Substitutions in a nanobody against the Vibrio protein HxsD

The target is the His-Xaa-Ser system protein HxsD from Vibrio, possibly one domain of it: MDVNTSPLSFDAKIYSKDALLKASYDLAKYAVFSISMKGSDLLVSIELSSPSTNYHQLCNEFRTVVNDHELRLTIDQQTRAIKETIISAALSEAGVE

The starting binder is a nanobody, numbered sequentially along its chain: QVQLQESGGGLVQAGGSLRLSCAASGSIDDFYRMGWYRQAPGKQRELVAVISGAGTSYADSVKGRFTISRDNAKNTVYLQMDSLRPEDTAVYYCNAREFRVGPQEYWGQGTQVTVSS

The predicted pose of the binder on its target:
Amino acid sequence: MDVNTSPLSFDAKIYSKDALLKASYDLAKYAVFSISMKGSDLLVSIELSSPSTNYHQLCNEFRTVVNDHELRLTIDQQTRAIKETIISAALSEAGVE
Amino acid sequence: QVQLQESGGGLVQAGGSLRLSCAASGSIDDFYRMGWYRQAPGKQRELVAVISGAGTSYADSVKGRFTISRDNAKNTVYLQMDSLRPEDTAVYYCNAREFRVGPQEYWGQGTQVTVSS
């Protein structure tokens, strides 16, 4: 079906790149995910790793996993910012940039 | 046919520790996501911890106290629960997701954790 070359679109004001990346890592054995931005949208192109994989079902699963990570990302966000600050300071102290 | 079996639940005093195990009948490498959920009486089932390709994630109420891990050689996922509180009392369920021909989700039977004050 020709429409399978159309990327999935996510409103960048609602969805984060981090959640898209995490969902891409979760489903990496089933497809290659390429994330880009056009205007205010985050676009995800999906190239199936096997012809037996149902593209529509994988797209639906990807959206589900993205939403799962958005919930976890929201809960974890304060802690992550603190951890990233500590990691950055430690790396600067060791001379790694 | 994938089966998940939890173990390690029981009665423990507040401040104590338990380690839950979830043994899978197949290879846990086939699952793209595994996690622990819990359900207290009269409440909805809630997510506790997740382990996946993106790493681990925890509910705010358990961060710093619970740790999820996996041992591929034993086909087992663990939930180490430290500094237990009475509000952690619930039935804990193991969950796994895979995607072969389509999405598939598996649940264990649950194991009771009771934390007394």
């Amino acid at each position: 079906m020709d429409v399978n070359t159309s990327p999935l679109s996510f409103d960048a004001k609602i969805y984060s790149k981090d959640a898209l990346l995490k969902a891409s890592y979760d489903l990496a054995k089933y497809a290659v995910f390429s994330i880009s931005m056009k205007g205010s949208d985050l676009l995800v192109s999906i190239e199936l790793s096997s012809p037996s994989t149902n593209y529509h079902q994988l797209c639906n699963e990807f959206r589900t996993v993205v939403n799962d990570h958005e919930l976890r990302l929201t809960i974890d966000q304060q802690t992550r910012a603190i951890k990233e600050t500590i990691i950055s300071a430690a790396l600067s102290e060791a001379g790694v940039e | 046919q994938v089966q998940l079996q939890e173990s390690g639940g029981g009665l423990v005093q507040a401040g104590g520790s338990l380690r839950l195990s979830c043994a899978a009948s197949g290879s846990i490498d086939d699952f793209y996501r595994m996690g622990w959920y819990r359900q207290a009486p009269g409440k909805q089932r809630e997510l506790v911890a997740v382990i996946s390709g993106a790493g681990t994630s925890y509910a705010d109420s358990v961060k710093g106290r619970f740790t999820i891990s996996r041992d591929n050689a034993k086909n087992t996922v663990y939930l180490q629960m430290d500094s237990l509180r009475p509000e952690d009392t619930a039935v804990y369920y193991c969950n796994a997701r895979e995607f072969r021909v389509g999405p598939q989700e598996y649940w264990g039977q649950g194991t009771q954790v009771t934390v007394s004050s």

All structures and outcomes are computed rather than measured, and each change in binding reflects how a structure prediction model judges that mutant's interface.

The first mutant carries S52R in CDR2, replacing a serine that hydrogen-bonds to target D26. The substitution is predicted to reduce affinity. The model cannot place the mutant reliably on the target. Arginine could in principle pair with aspartate, but it may be too long for a spacing that suits a short hydroxyl side chain.

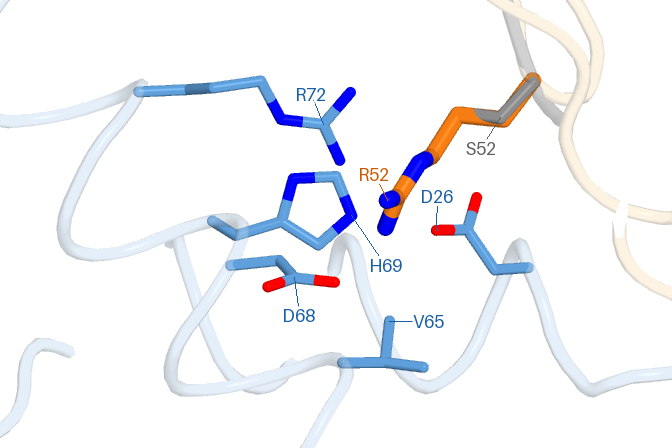
S52R overlaid on the earlier pose near target D26, D68 and R72, with the old side chain gray, the new one orange and target residues blue. The close-ups each come from a single predicted structure, whose polar contacts are dashed; the text goes by what most predictions agree on, which may be fewer bonds.

Y32F and R33Q both lie in CDR1. Binder Y32 packs against target D26, L27, Y30, E61 and V65 and hydrogen-bonds to E61, while binder R33 sits near the like-charged target R72. With this pair, the predicted hold on the target loosens, and no dependable pose emerges. Losing the tyrosine hydroxyl may outweigh any relief of repulsion, although the two effects are not separated.

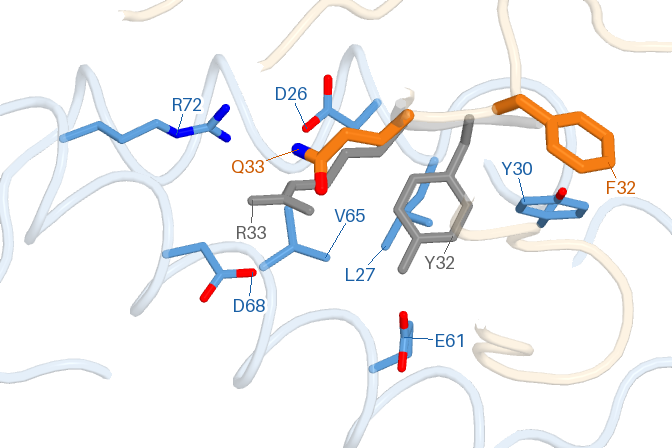
Y32F and R33Q overlaid on the earlier pose near target Y30, E61 and R72.

The next mutant pairs Y32Q, at the same tyrosine, with Y58F, at a CDR2 residue without steady target contact. In this binder, the combination reduces modelled binding and leaves the placement uncertain. Glutamine can form hydrogen bonds but lacks a broad ring to lay against target L27, Y30 and V65, making it the likelier cause.

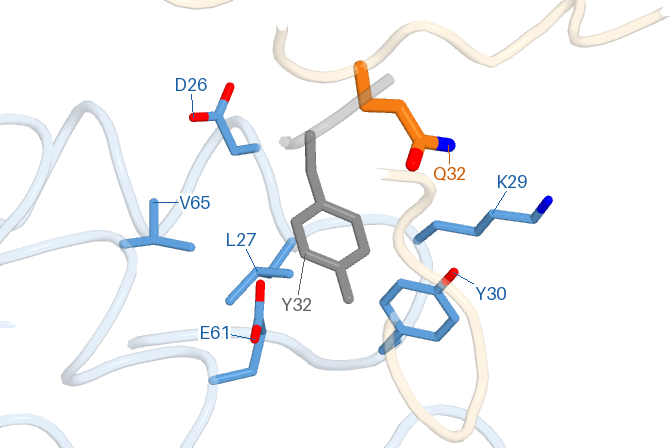
Y32Q with target D26, L27, Y30, E61 and V65.

Consider A54S in CDR2, where the alanine packs against target K22 and makes a backbone hydrogen bond to target D26. The substitution improves predicted binding, and the mutant becomes the working design. Serine keeps both interactions and adds a hydrogen bond to D26. Its hydroxyl probably supplies the carboxylate with another donor while adding little bulk.

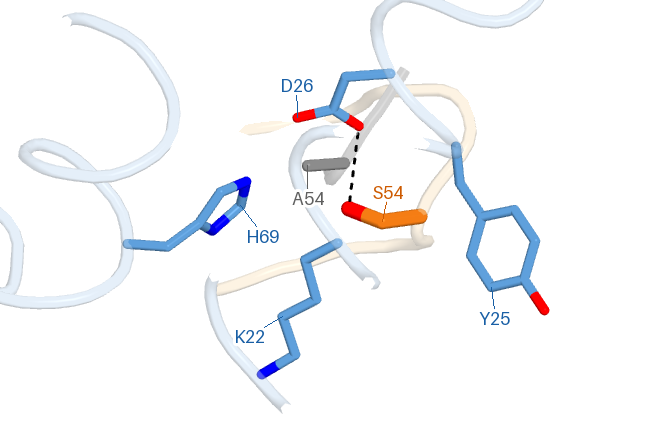
A54S with target K22, Y25, D26 and H69.

Y32R, S57D, E98Q and F99W are introduced together. Binder S57 in CDR2 grazes target L73, and binder E98 in CDR3 grazes target Y30. Binder F99 packs against target Y30, T53, Q57, L58 and E61, with a backbone hydrogen bond to Y30. Once these substitutions are made, the binder is expected to grip far more loosely than the working design. No reliable pose is found, possibly because both aromatic contact residues are disturbed at once.

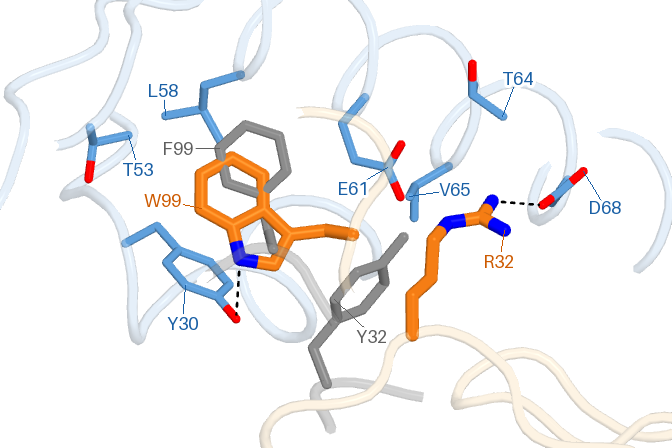
F99W and Y32R with target Y30, L58, E61 and V65.

F99V replaces that CDR3 phenylalanine, and E105Y changes a residue of the same loop with no lasting target contact. The pair is predicted to be strongly affinity-reducing, and the model settles on no pose. Valine may be too short to cover target Y30 and L58, though the added tyrosine could also contribute.

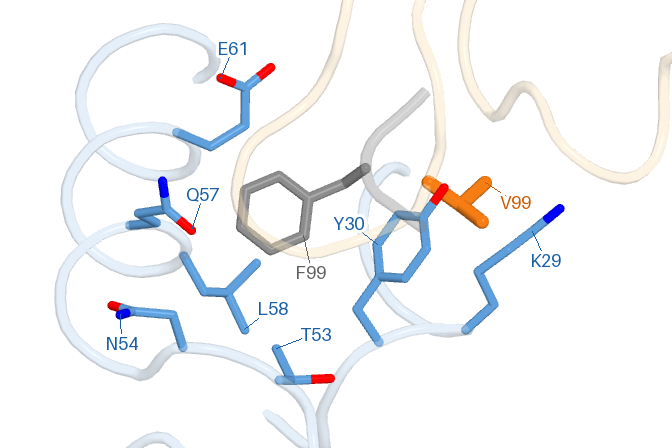
F99V overlaid on the earlier pose near target Y30, Q57, L58 and E61.

Another mutant combines D30W, Y32D, S57I and R97E. Besides the tyrosine and serine already described, these affect binder D30 in CDR1, which has a backbone hydrogen bond to target Y30, and binder R97 in CDR3, which forms a salt bridge with target D68. The modelled hold loosens greatly, with no credible placement. Two new carboxylates would face target D26, E61 and D68, so repulsion is a plausible cause.

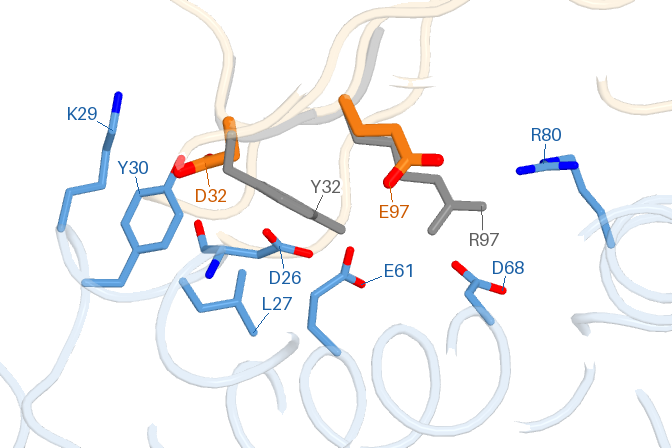
Y32D and R97E overlaid on the earlier pose near target D26, E61 and D68.

S52T and S54A alter the two binder serines bonded to target D26. They come with R100P and V101G in CDR3, where the arginine brushes target Y30 and the valine has no steady contact. This set sharply reduces predicted binding, and the pose is unresolved. Reverting position 54 removes a helpful hydroxyl, and proline may distort CDR3, but no single cause can be assigned.

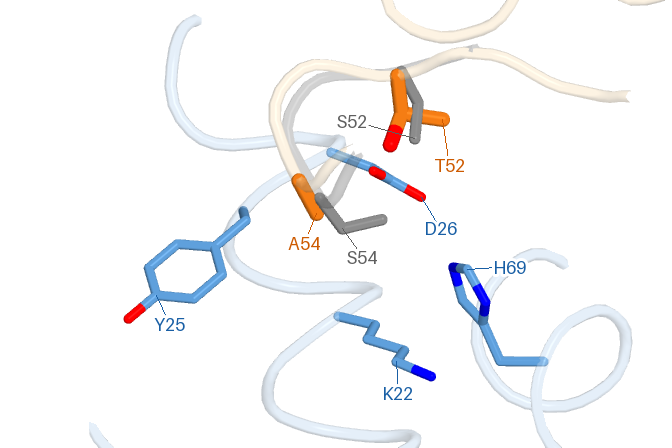
S54A and S52T overlaid on the earlier pose near target K22 and D26.

Consider next E98T, F99I, R100T and Q104R, all in CDR3. Binder F99 packs on the patch around target Y30 and L58, binder E98 and R100 only graze Y30, and binder Q104 has no steady partner. The combination improves predicted binding, and all four substitutions enter the working design.

The pose shifts. Binder T98 hydrogen-bonds to target Y30, I99 packs against target Y30, L58 and E61, T100 brushes target Q57, and R104 forms a salt bridge with target E61. Binder S57 gains a hydrogen bond to target R72, while the backbone bond from binder D29 to target K29 and the packing of binder P103 on target Q57 are lost. The new polar pairings may explain the gain, although no substitution is isolated. Position 99 evidently need not be aromatic in this setting.

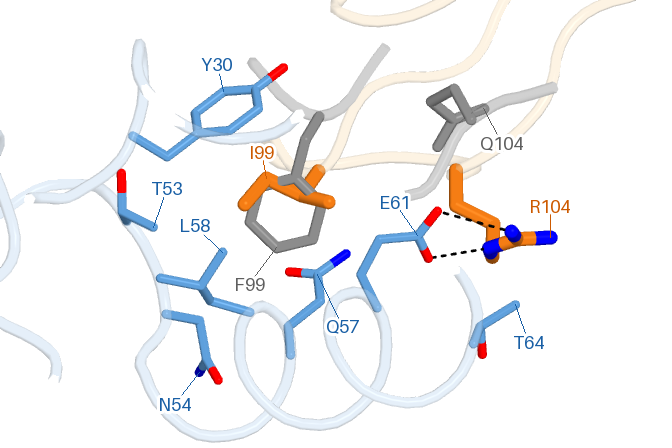
F99I and Q104R with target Y30, Q57, L58 and E61.

S52Y replaces a serine bonded to target D26, and T100V replaces the threonine that brushes target Q57. Once both are made, the expected grip is looser than that of the working design. Binder Y52 packs against target D26, V65, D68 and H69 and hydrogen-bonds to D68, but the pose moves. Binder R97 trades target D68 for E61, binder Y32 leaves target D26, and binder S57 loses target R72. The large ring seems to win contacts by displacing established ones.

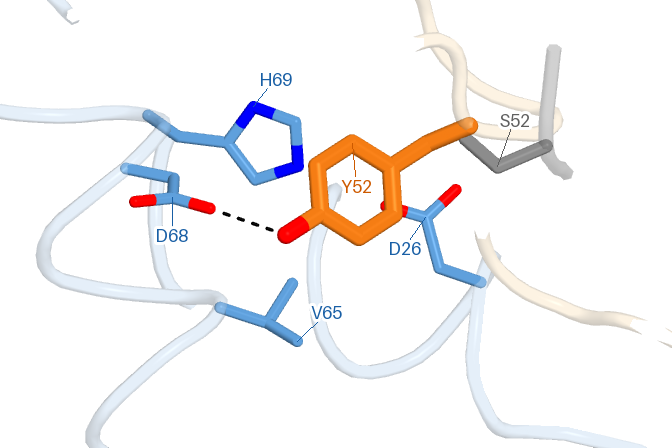
S52Y with target D26, V65, D68 and H69.

Y32F, S54F, R97S and R104E change binder residues that bond to target E61, D26, D68 and E61, respectively. The set is predicted to be strongly affinity-reducing, and no trustworthy pose remains. All four side chains lose their ability to donate to these carboxylates, and E104 would probably repel its former partner.

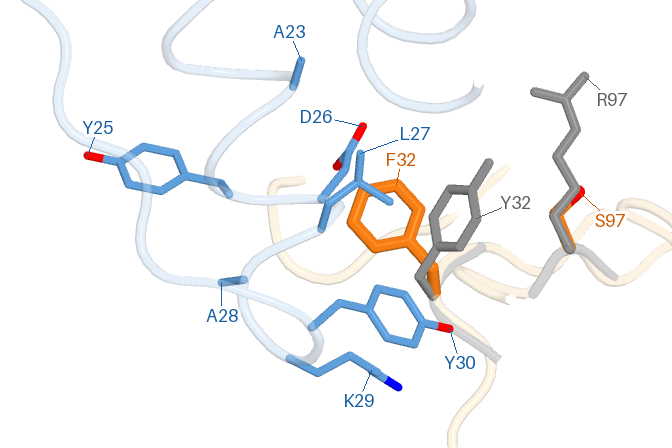
Y32F and R97S overlaid on the earlier pose near target D26, L27 and Y30.

S52R is now tested alongside S54 and the revised CDR3, again replacing a hydrogen bond to target D26. With it, the predicted hold loosens. Binder R52 packs against target D26 and V65 and forms a salt bridge with target D68. However, binder R97 loses its own bridge to D68, and binder Y32 no longer packs on D26 or V65. As with tyrosine here, a large side chain appears to compete with its neighbors.

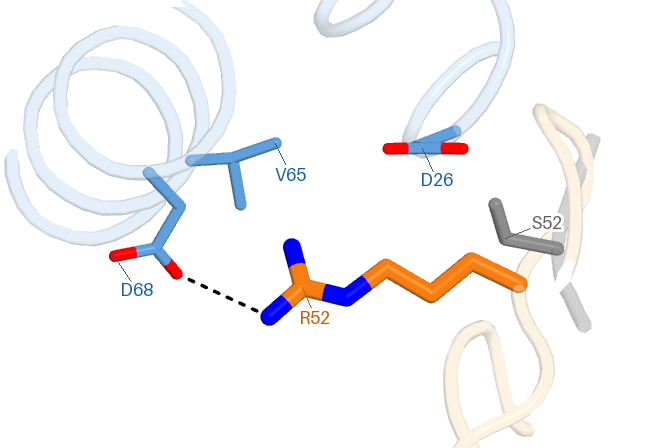
S52R with target D26, V65 and D68.

S57D alone replaces the binder serine that hydrogen-bonds to target R72. In this binder, it leaves predicted binding about the same and is not carried forward. The aspartate packs against R72 and forms a salt bridge with it. The charge pair may gain little over the hydrogen bond because charged groups are costly to remove from water.

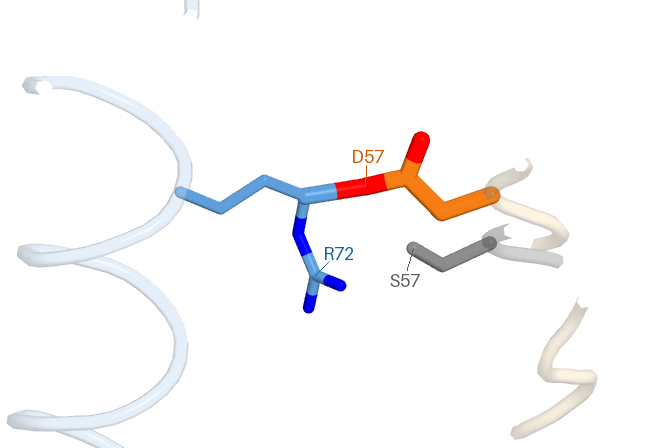
S57D with target R72.

Consider Y32F, S54N, S57K and R97K, at binder positions that bond to target E61, D26, R72 and D68, respectively. Together they greatly worsen predicted binding, and the placement becomes unreliable. Lysine at 57 would bring positive charge toward R72, and the other substitutions remove or reposition hydrogen-bond donors. Their individual contributions are unknown.

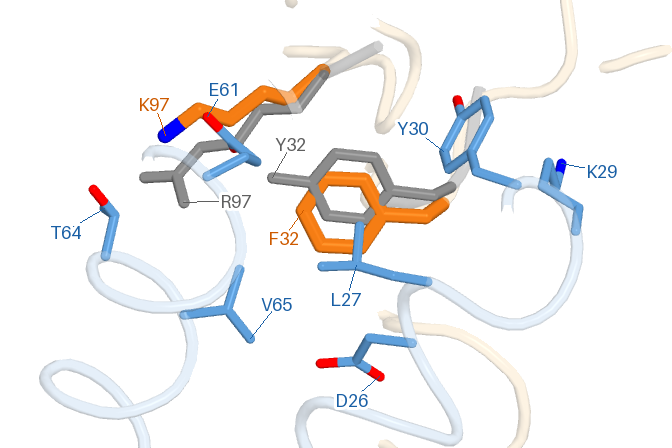
Y32F and R97K overlaid on the earlier pose near target Y30, E61 and V65.

Y32G removes the binder side chain that lies against target D26, L27, Y30, E61 and V65. Once it is made, the binder is expected to grip far more loosely, and no convincing pose is found. This single substitution shows the importance of Y32 most directly. Glycine offers neither ring nor hydroxyl and may also make CDR1 more flexible.

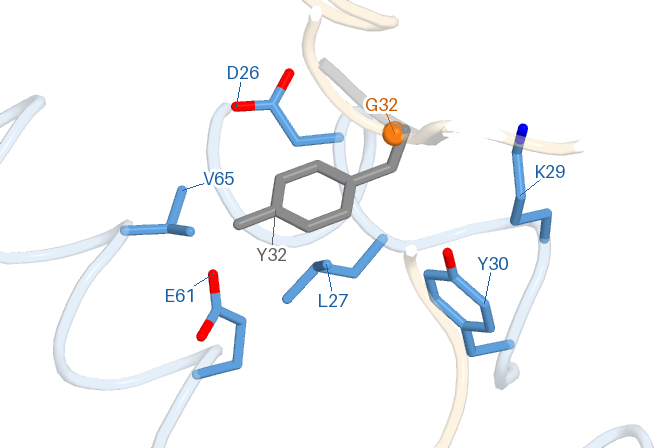
Y32G overlaid on the earlier pose near target L27, Y30, E61 and V65.

R104K exchanges one basic residue for another at the binder's salt bridge to target E61. The substitution is predicted to reduce affinity. Lysine keeps the bridge, so the contacts do not explain the loss. Arginine's flat guanidinium group may engage the carboxylate with better geometry.

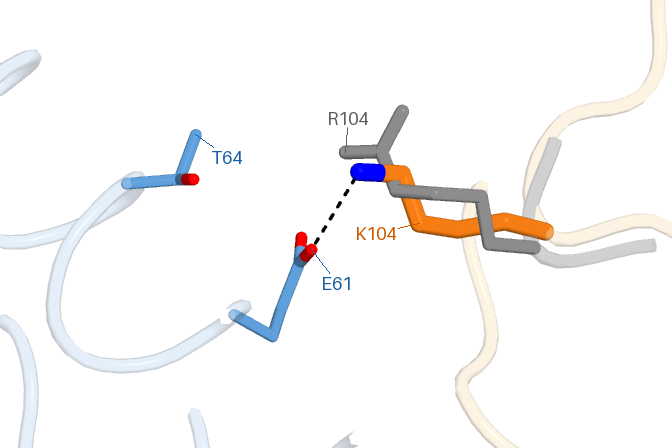
R104K with target E61 and T64.

D30L, Y32F, R97Q and R104Q are combined. Binder D30 now makes backbone hydrogen bonds to target K29 and Y30, while the other three residues bond to target E61 or D68. With these substitutions, the modelled hold loosens greatly and the pose is undetermined. Removing both salt bridges and the tyrosine hydroxyl probably leaves the acidic surface poorly matched.

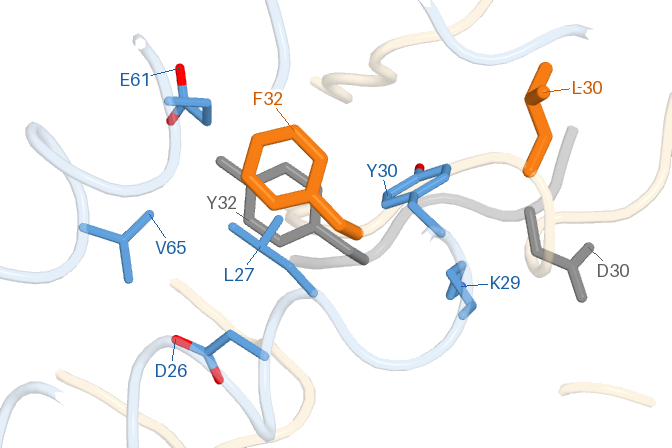
Y32F and D30L with target K29, Y30 and E61.

D30Y and F31H alter adjacent CDR1 residues. Both make backbone hydrogen bonds to target K29, and binder D30 also bonds to target Y30. The pair sharply reduces predicted binding, with no reliable pose. Backbone bonds need no particular side chain, so the contacts offer no direct explanation. The original residues may help shape the loop.

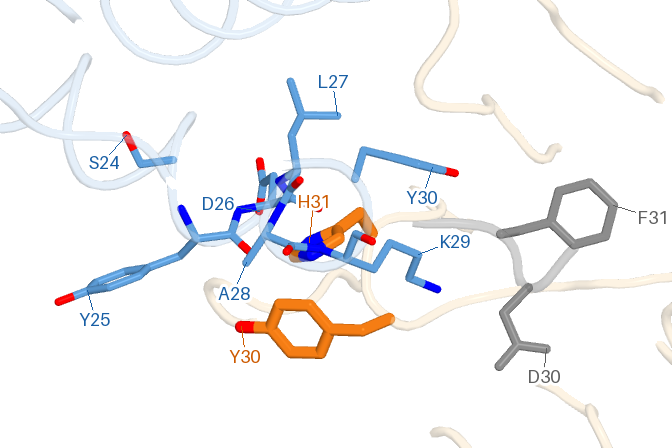
D30Y and F31H overlaid on the earlier pose near target K29 and Y30.

Consider S57D together with V101G. Binder S57 hydrogen-bonds to target R72, and binder V101 has no steady contact. The pair improves predicted binding and joins the working design. Binder D57 forms a salt bridge with R72, and G101 grazes target Q57. Binder Y32 gains packing on target K29, and binder Y58 gains a backbone hydrogen bond to R72. Since S57D alone was about neutral, the gain appears to need V101G, at least alongside D57. Glycine may let CDR3 settle more comfortably.

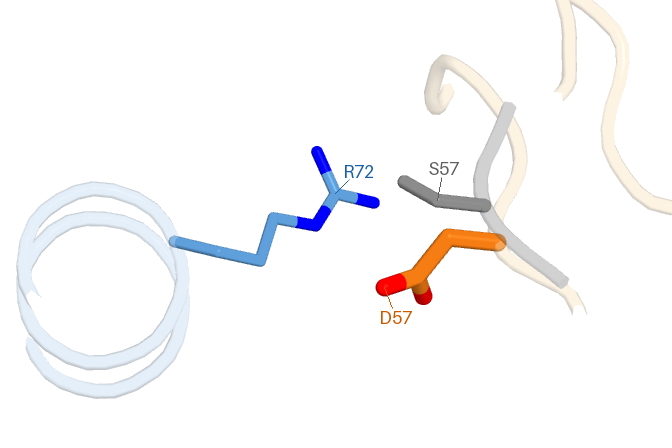
S57D with target R72.

The best design overall carries A54S, S57D, E98T, F99I, R100T, V101G and Q104R. It is predicted to bind far better than the starting nanobody, although its modelled interface is only moderately confident.

Its sequence is: QVQLQESGGGLVQAGGSLRLSCAASGSIDDFYRMGWYRQAPGKQRELVAVISGSGTDYADSVKGRFTISRDNAKNTVYLQMDSLRPEDTAVYYCNARTITGGPREYWGQGTQVTVSS

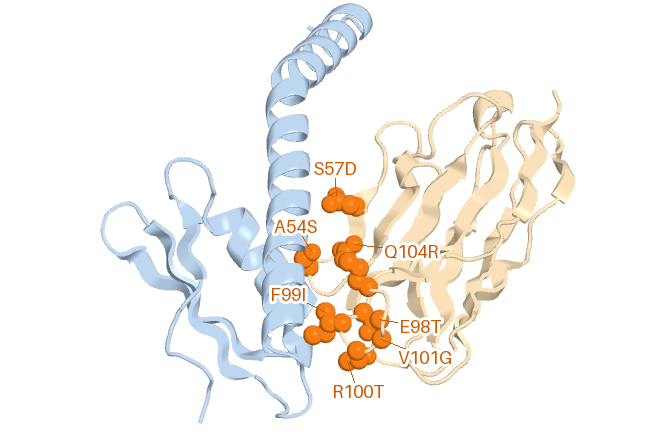
The final complex, with the target pale blue, the binder pale orange and side chains that differ from the start shown as orange spheres.

The predictions favor a binder that covers the hydrophobic parts of this largely helical site and pairs with its charges. Binder Y32 is central, packing against target D26, L27, K29, Y30, E61 and V65 and hydrogen-bonding to E61. Every mutant replacing it fares worse, though only glycine is tested alone. A sizeable hydrophobic residue at binder position 99, here isoleucine, covers target Y30 and L58, and the backbone of binder D30 and F31 holds target K29.

Around this core, the predictions favor serines at binder positions 52 and 54 for target D26, and arginines at 97 and 104 for target D68 and E61, although position 97 is never varied alone. Aspartate at binder position 57 suits target R72, with a gain seen only alongside glycine at 101. They disfavor bulky residues at 52, lysine at 104, and combinations that alter binder D30 and F31, remove the salt bridges or point acidic side chains at the target's carboxylates.